Biochemist: The target is a DNA-binding protein from Burkholderia, possibly a single domain of it: MCAMAYAEFQQELKKAQLTAREFARLIKMNESSITNYSSKGTVPSHLAVIAKLIGTMAAHEIDFRRVIRQMRIEPKRPRGGGTFPAVEKTRSETTRDDES

The starting binder is a 120-residue nanobody: QVQLVESGGGVVQPGRSLRLSCAASGFYFYANYVGWYRQAPGKQRELVASIYIYIGEINYADSVKGRFTISRDNSKNTMYLQMNSLKPEDTAVYYCATRGFREDGFSEYWGQGTQVTVSS

Computed backbone of the complex, before any changes:
């Protein structure tokens, strides 16, 4: 599967009324990573597939958030040397304990 | 936030045409559905025409098929309802509505309505 142009990725998110940062939060990936793909002009194929599926679901008014919320997705760790210390206090709101 | 403003209503004779506009504003226009609805005095609000913007599905009430056309101008973030061959039965307040996802599910937005009166 080929890489998707960042503009195409944004169009799929527009169908779902998601910003790129909201998309990252939804699938529990590092929000700063989206900046990297914007700069590169393309997104990797696995994110392209997810965005296409979400956009298609949204276009048909299917509640993609409910589907994703039912999954137990492990959040991705922050990247970069400027990251703040881990936000341990968010244990109850975030990662591994319960569904979001 | 999304705001909708309808315009183009008025008083016309039977057989004439009107074009309603629904101008949308907001920081980002994310709507994927637009519907035109109408409510005549003493009656329930009814769907007149709708479009699912990204899949292109268009629906019309049987009473308006062939006479009304829904369309969009993406450059102006405006939806239109072209109403031809108007009949007294089309007299109503016409509303546009849009909906889409937000973090807490669907959000639905309505305009304030524009009066259309068809009378001889």
């Amino acid at each position: 599967m080929c890489a998707m142009a960042y503009a195409e990725f944004q169009q799929e998110l527009k169908k779902a009324q998601l910003t790129a940062r909201e998309f990252a939060r939804l699938i529990k990936m590092n929000e700063s990573s989206i900046t990297n793909y914007s700069s590169k002009g393309t997104v990797p194929s696995h994110l392209a597939v997810i965005a296409k599926l979400i956009g298609t679901m949204a276009a048909h008014e299917i509640d993609f958030r409910r589907v994703i919320r039912q999954m137990r997705i492990e959040p991705k760790r922050p990247r970069g040397g400027g990251t703040f210390p881990a936000v341990e206090k968010t244990r109850s709101e975030t990662t591994r304990d319960d569904e979001s | 936030q999304v705001q909708l403003v309808e315009s183009g209503g008025g008083v016309v004779q039977p057989g004439r045409s009107l074009r309603l506009s629904c101008a949308a504003s907001g920081f980002y226009f994310y709507a994927n559905y637009v519907g035109w609805y109408r409510q005549a005095p003493g009656k329930q609000r009814e769907l007149v025409a709708s479009i699912y913007i990204y899949i292109g599905e268009i629906n019309y009430a049987d009473s308006v098929k062939g006479r009304f056309t829904i369309s969009r101008d993406n450059s102006k973030n405006t939806m239109y309802l072209q109403m031809n061959s108007l009949k007294p039965e089309d007299t109503a307040v016409y509303y546009c509505a849009t909906r889409g996802f937000r973090e807490d599910g669907f959000s639905e937005y309505w305009g304030q309505g524009t009066q259309v009166t068809v009378s001889s």

How does it sit?

Structural biologist: It covers target helix and loop residues around Lys14 to Gln17 and Ala58 to Arg65. Numbering the nanobody sequentially, CDR1 places Tyr30 by the target's Lys14 and Gln17, and Asn32 by Ala58. CDR2 rests Tyr54 on target Lys15 and Ile55 on His60. The binder's Tyr52, Arg99 and Phe106 surround target Glu61, while Phe101 in CDR3 lies along target Glu61 to Phe64. All structures and outcomes here are computed rather than measured, with each mutation's effect inferred from how a model rates the predicted interface.

Biochemist: What does F101W do?

Structural biologist: Predicted affinity increases, making this candidate the current lead. Tryptophan keeps phenylalanine's contacts with target Glu61, Ile62, Asp63 and Phe64, extends to Ala16, Gln17 and Ala58, and hydrogen-bonds to the Ala58 backbone. Its larger ring system probably helps by bridging both target segments.

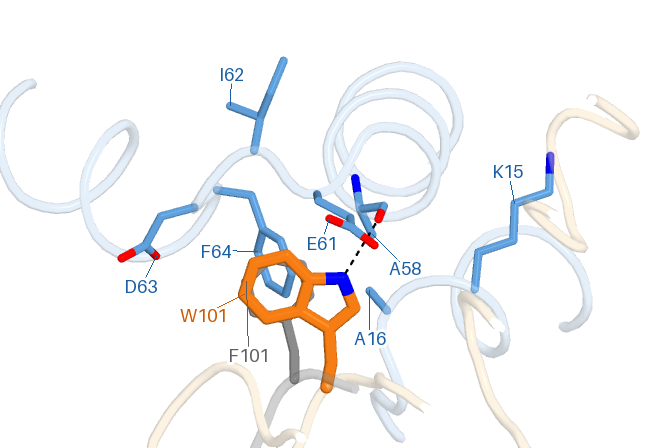
F101W, with the old side chain gray, the new one orange and target residues, including Ala16, Ala58 and Phe64, blue. Throughout, dashed lines are the polar contacts of just the one model drawn; the description keeps to bonds found in a majority of the models.

Biochemist: And Y54L, in CDR2?

Structural biologist: Predicted affinity decreases sharply. Tyr54 lies against target Lys15, whereas the leucine candidate has no reliable placement. A flat ring may suit lysine's long hydrocarbon stem better than a branched side chain does. Tyrosine stays.

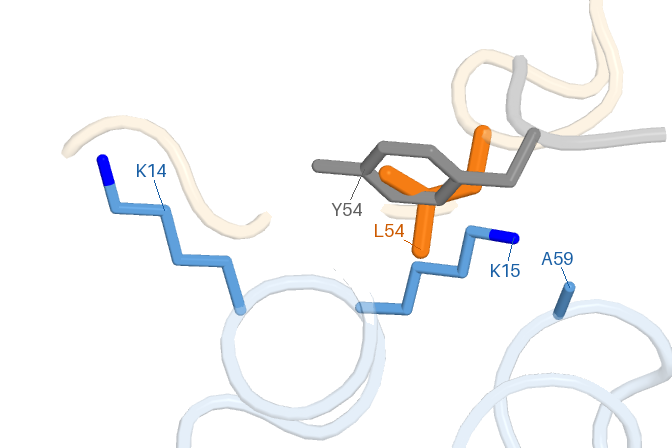
Y54L beside target Lys14, Lys15 and Ala59.

Biochemist: What about E103D, in CDR3?

Structural biologist: Predicted affinity is essentially unchanged, so Glu103 stays. The glutamate sits near another negative charge, target Glu22. The shorter aspartate instead grazes target Arg65, but binder Arg102 loses its backbone hydrogen bond to that residue. These effects may cancel.

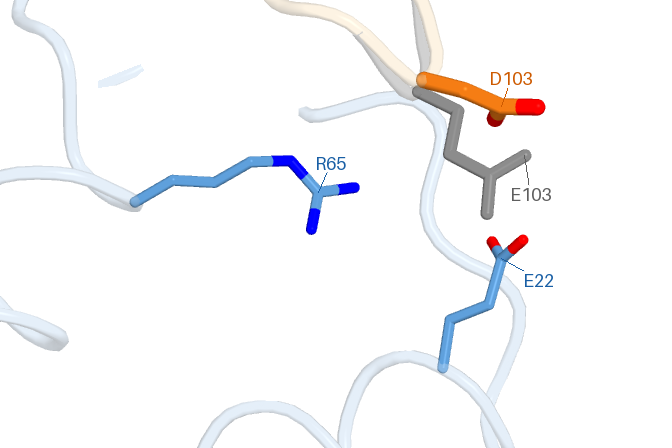
E103D with target Glu22 and Arg65.

Biochemist: How do Y30N and F106L fare together?

Structural biologist: They bring a large increase in predicted affinity, and both enter the current lead. Asn30 retains tyrosine's packing and backbone hydrogen bond with target Gln17, and adds a hydrogen bond to the Lys14 backbone. Leu106 rests on target Glu61 as phenylalanine does. The added bond could help, but neither mutation can be credited alone.

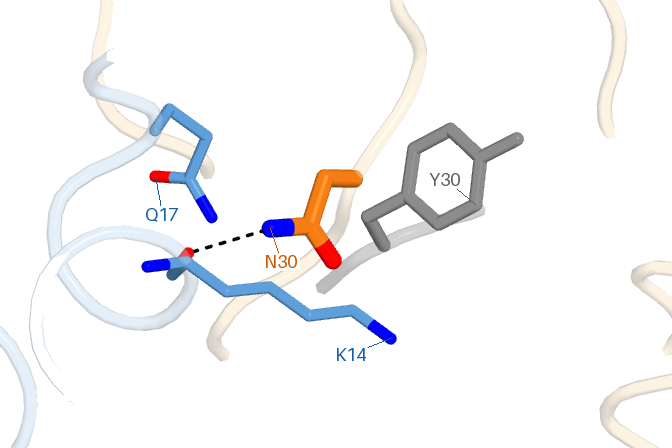
Y30N beside target Lys14 and Gln17.

Biochemist: What happens with R99N and W101V?

Structural biologist: Predicted affinity decreases steeply, and neither is kept. No dependable pose emerges. Asparagine lacks the charge for Arg99's salt bridge to target Glu61, and valine is probably too small to span Trp101's site. Either loss could be responsible.

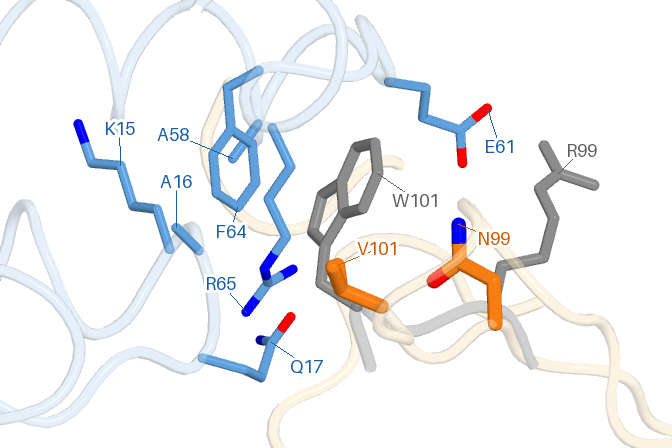
R99N and W101V laid onto the earlier design's pose, near target Ala58, Glu61 and Phe64.

Biochemist: And W101F, restoring phenylalanine?

Structural biologist: There is a large decrease in predicted affinity, so tryptophan remains. Phenylalanine still meets target Ala58 and Glu61 through Phe64, but gives up Ala16, Gln17 and the hydrogen bonds to Gln17 and Ala58. That fits a smaller ring with no hydrogen-bond donor.

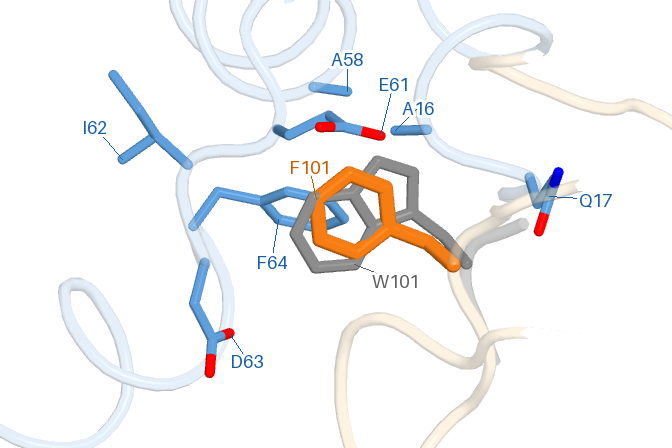
W101F among target Ala16, Gln17, Ala58 and Phe64.

Biochemist: What does N32V do in CDR1?

Structural biologist: It increases predicted affinity and joins the current lead. Asparagine's hydrogen bond to the target's Ala58 backbone gives way to light contacts with Lys15, Ala58, Ala59 and Glu61. Binder Asn30 and Trp101 also lose contacts with target Gln17. A compact nonpolar group may suit the neighboring alanines, though the contacts don't clearly explain the gain.

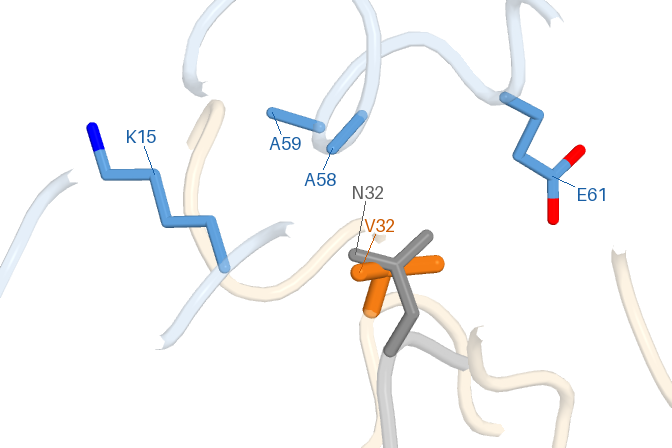
N32V near target Lys15, Ala58, Ala59 and Glu61.

Biochemist: How about W101Q?

Structural biologist: Predicted affinity decreases greatly, and the current lead stands. Glutamine reaches target Ala16, Ala58 and Phe64, and hydrogen-bonds to the backbone of Ile62 instead of Ala58. Packing along Glu61 to Asp63 disappears, suggesting that a flexible amide cannot replace the broad ring surface.

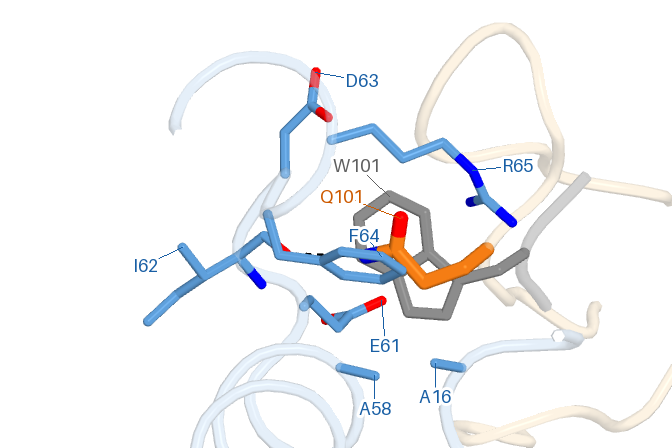
W101Q with target Ala16, Ala58, Ile62 and Phe64.

Biochemist: And Y52L with I55N, both in CDR2?

Structural biologist: The pair sharply decreases predicted affinity and is dropped. Tyr52 packs against and hydrogen-bonds to target Glu61, and Ile55 covers target Ala59 and His60; neither replacement holds a consistent contact. The nanobody shifts, bringing its Phe27 and Tyr28 onto the target and taking Tyr54 off target Lys15. The two mutations' effects can't be separated.

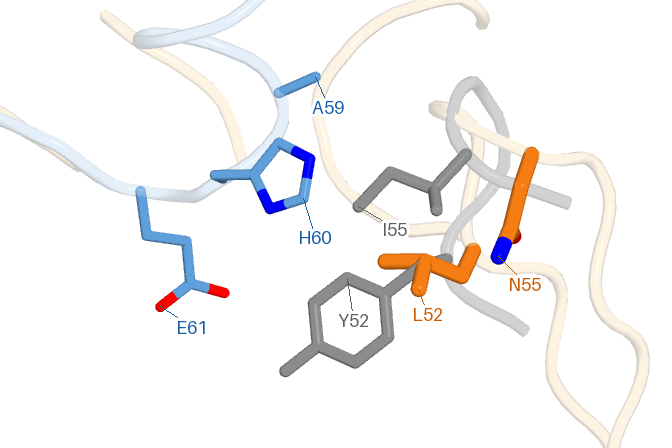
Y52L and I55N near target Ala59, His60 and Glu61.

Biochemist: What does E103D do in the current lead?

Structural biologist: Predicted affinity holds about level, and Glu103 is retained. Here glutamate only brushes target Arg65. Aspartate forms a salt bridge with it, and binder Asn30 gains a hydrogen bond to target Gln17. However, aspartate also sits near target Glu22, so repulsion may offset those gains.

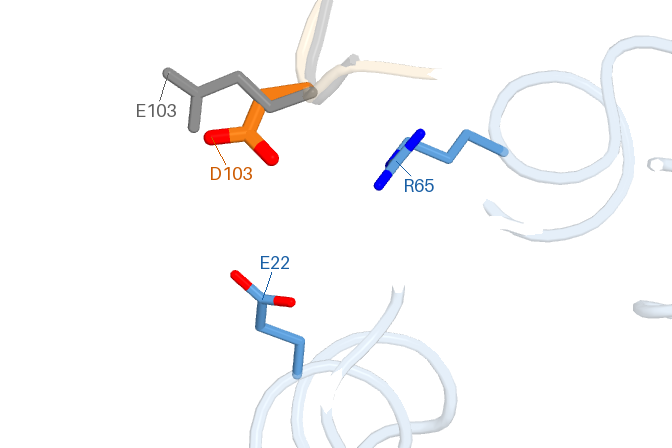
E103D alongside target Glu22 and Arg65.

Biochemist: What about Y54M plus R99Y?

Structural biologist: A large decrease in predicted affinity rules this candidate out. It cannot be placed with confidence. The mutations remove both the ring against target Lys15 and the positive charge paired with target Glu61, and either could matter.

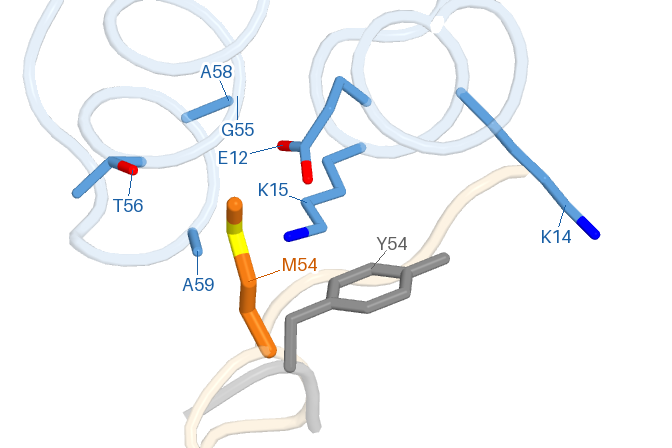
Y54M laid onto the earlier design's pose, near target Lys14, Lys15 and Ala59.

Biochemist: And Y54W?

Structural biologist: Predicted affinity decreases, so Tyr54 stays. Tryptophan keeps target Lys15 and adds Gln11, Lys14 and Ala59, while binder Trp101 regains a backbone hydrogen bond to target Gln17. These contacts don't explain the decrease; touching more of the target need not improve a design.

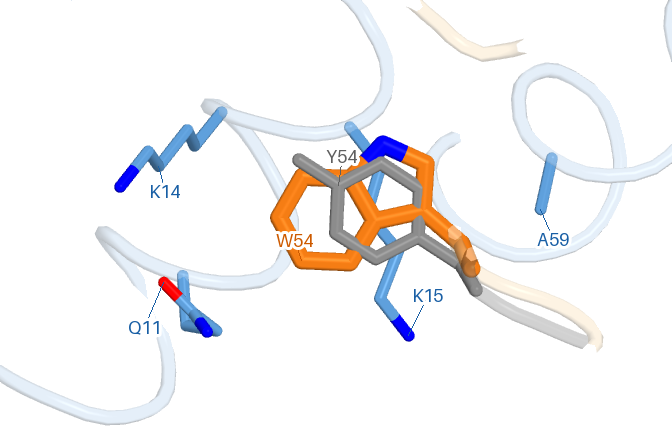
Y54W with target Gln11, Lys14, Lys15 and Ala59.

Biochemist: How does Y28R fare in CDR1?

Structural biologist: It leaves predicted affinity much the same and isn't adopted. Both side chains merely skim target Gln17, suggesting a peripheral position that contributes little in this pose.

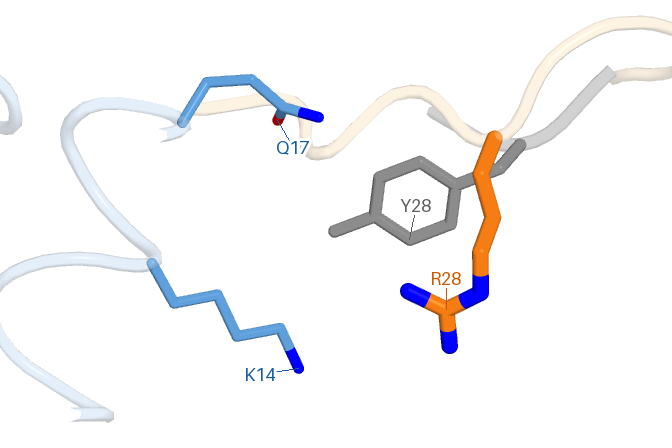
Y28R near target Lys14 and Gln17.

Biochemist: What follows from Y54L with L106Y?

Structural biologist: Predicted affinity decreases heavily, and both are discarded. The current lead sets Tyr54 on target Lys15 and Leu106 on target Glu61, but this candidate has no trustworthy pose to compare. Y54L alone behaves similarly, so it may suffice to explain the loss, leaving Tyr106's effect unknown.

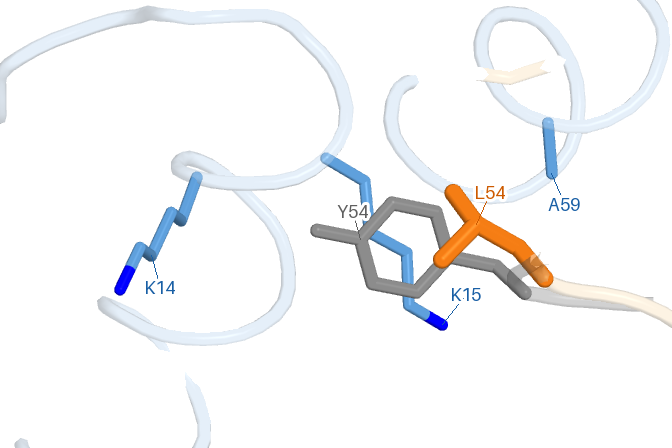
Y54L with target Lys14, Lys15 and Ala59.

Biochemist: And V32P?

Structural biologist: That decreases predicted affinity, so valine stays. Proline keeps faint contact with target Ala58 and Ala59, trading Lys15 and Glu61 for Gln17. Binder Phe27 and Trp101 also gain contacts with Gln17. Proline's constrained backbone may suit CDR1 poorly, although the contacts don't establish that.

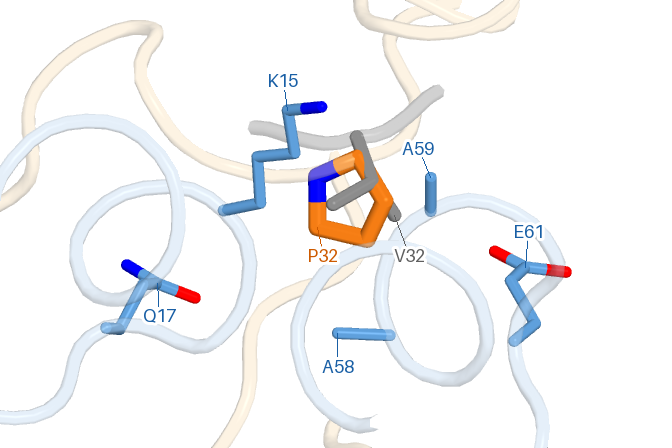
V32P near target Gln17, Ala58 and Ala59.

Biochemist: What does W101Y do?

Structural biologist: Predicted affinity decreases by a wide margin, and tryptophan is kept. Tyrosine hydrogen-bonds to the target backbone at both Ala58 and Ile62, but loses packing against Ile62 and Asp63. The pose moves, with binder Val32 settling onto target Glu61. Extra hydrogen bonding apparently cannot replace tryptophan's fit.

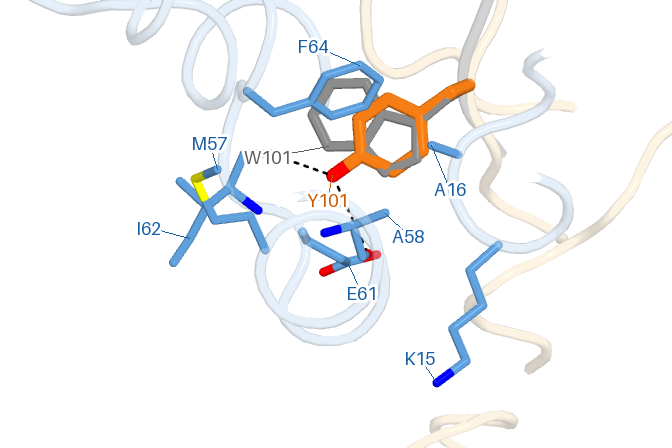
W101Y, with the old binder laid onto the new pose, near target Ala58, Ile62 and Phe64.

Biochemist: How about A31P with V32A?

Structural biologist: Together they decrease predicted affinity, and neither carries forward. Binder position 31 makes no lasting target contact either way, while Ala32 retains only a light touch on target Ala58. Lost valine surface, a stiffer CDR1 or both might be the cause.

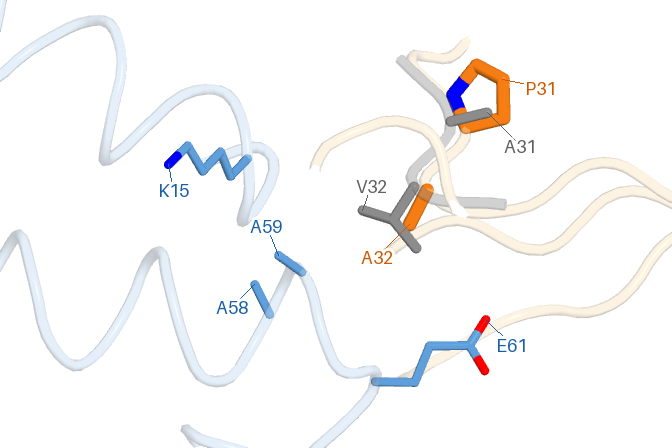
A31P and V32A with target Lys15, Ala58, Ala59 and Glu61.

Biochemist: And W101N?

Structural biologist: The decrease in predicted affinity is large, so Trp101 remains. Asparagine preserves the hydrogen bond to the target's Ala58 backbone and contacts with Ala16, Ala58 and Phe64, but leaves Glu61 to Asp63. The bond seems insufficient without the wider packing.

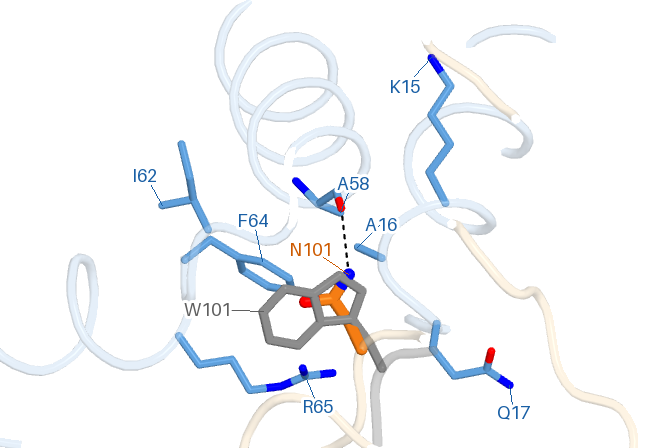
W101N among target Ala16, Ala58, Ile62 and Phe64.

Biochemist: What happens with L106E?

Structural biologist: Predicted affinity decreases, and leucine is retained. Glutamate still lies against target Glu61, but replaces a neutral contact with neighboring negative charges, which probably repel.

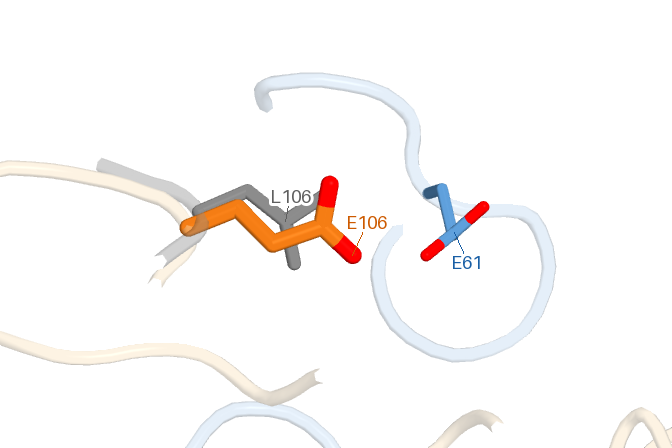
L106E beside target Glu61.

Biochemist: Which candidate is best overall?

Structural biologist: The one carrying Y30N, N32V, F101W and F106L. Its interface is confidently modelled, and its predicted affinity is far above the starting design's. Its sequence is: QVQLVESGGGVVQPGRSLRLSCAASGFYFNAVYVGWYRQAPGKQRELVASIYIYIGEINYADSVKGRFTISRDNSKNTMYLQMNSLKPEDTAVYYCATRGWREDGLSEYWGQGTQVTVSS

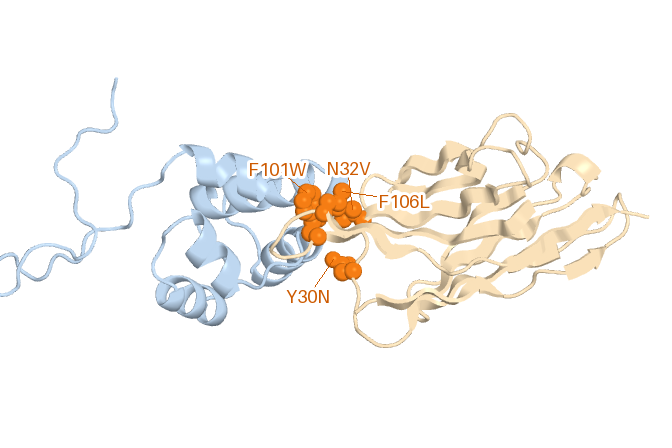
The final complex, with the target pale blue, the binder pale orange and side chains differing from the start as orange spheres.

Biochemist: So what does this target want from a binder?

Structural biologist: The predictions most clearly favor tryptophan at binder position 101, spanning target Ala16, Ala58 and Glu61 to Phe64 while hydrogen-bonding to the Ala58 backbone. They prefer tyrosine at 54, against target Lys15, and valine at 32. Asn30, bonding to the target's Lys14 backbone, and Leu106 are favored as a pair.

Around target Glu61, the favored arrangement offers a hydrogen bond from Tyr52, a positive charge from Arg99 and nonpolar packing from Leu106, with Ile55 covering target Ala59 and His60 nearby. Support for binder positions 52, 55 and 99 comes only from paired mutations.

The predictions argue against smaller rings or amides at 101, leucine or tryptophan at 54, proline at 32 and a negative charge at 106. They are largely indifferent to the mutations tried at 28 and 103.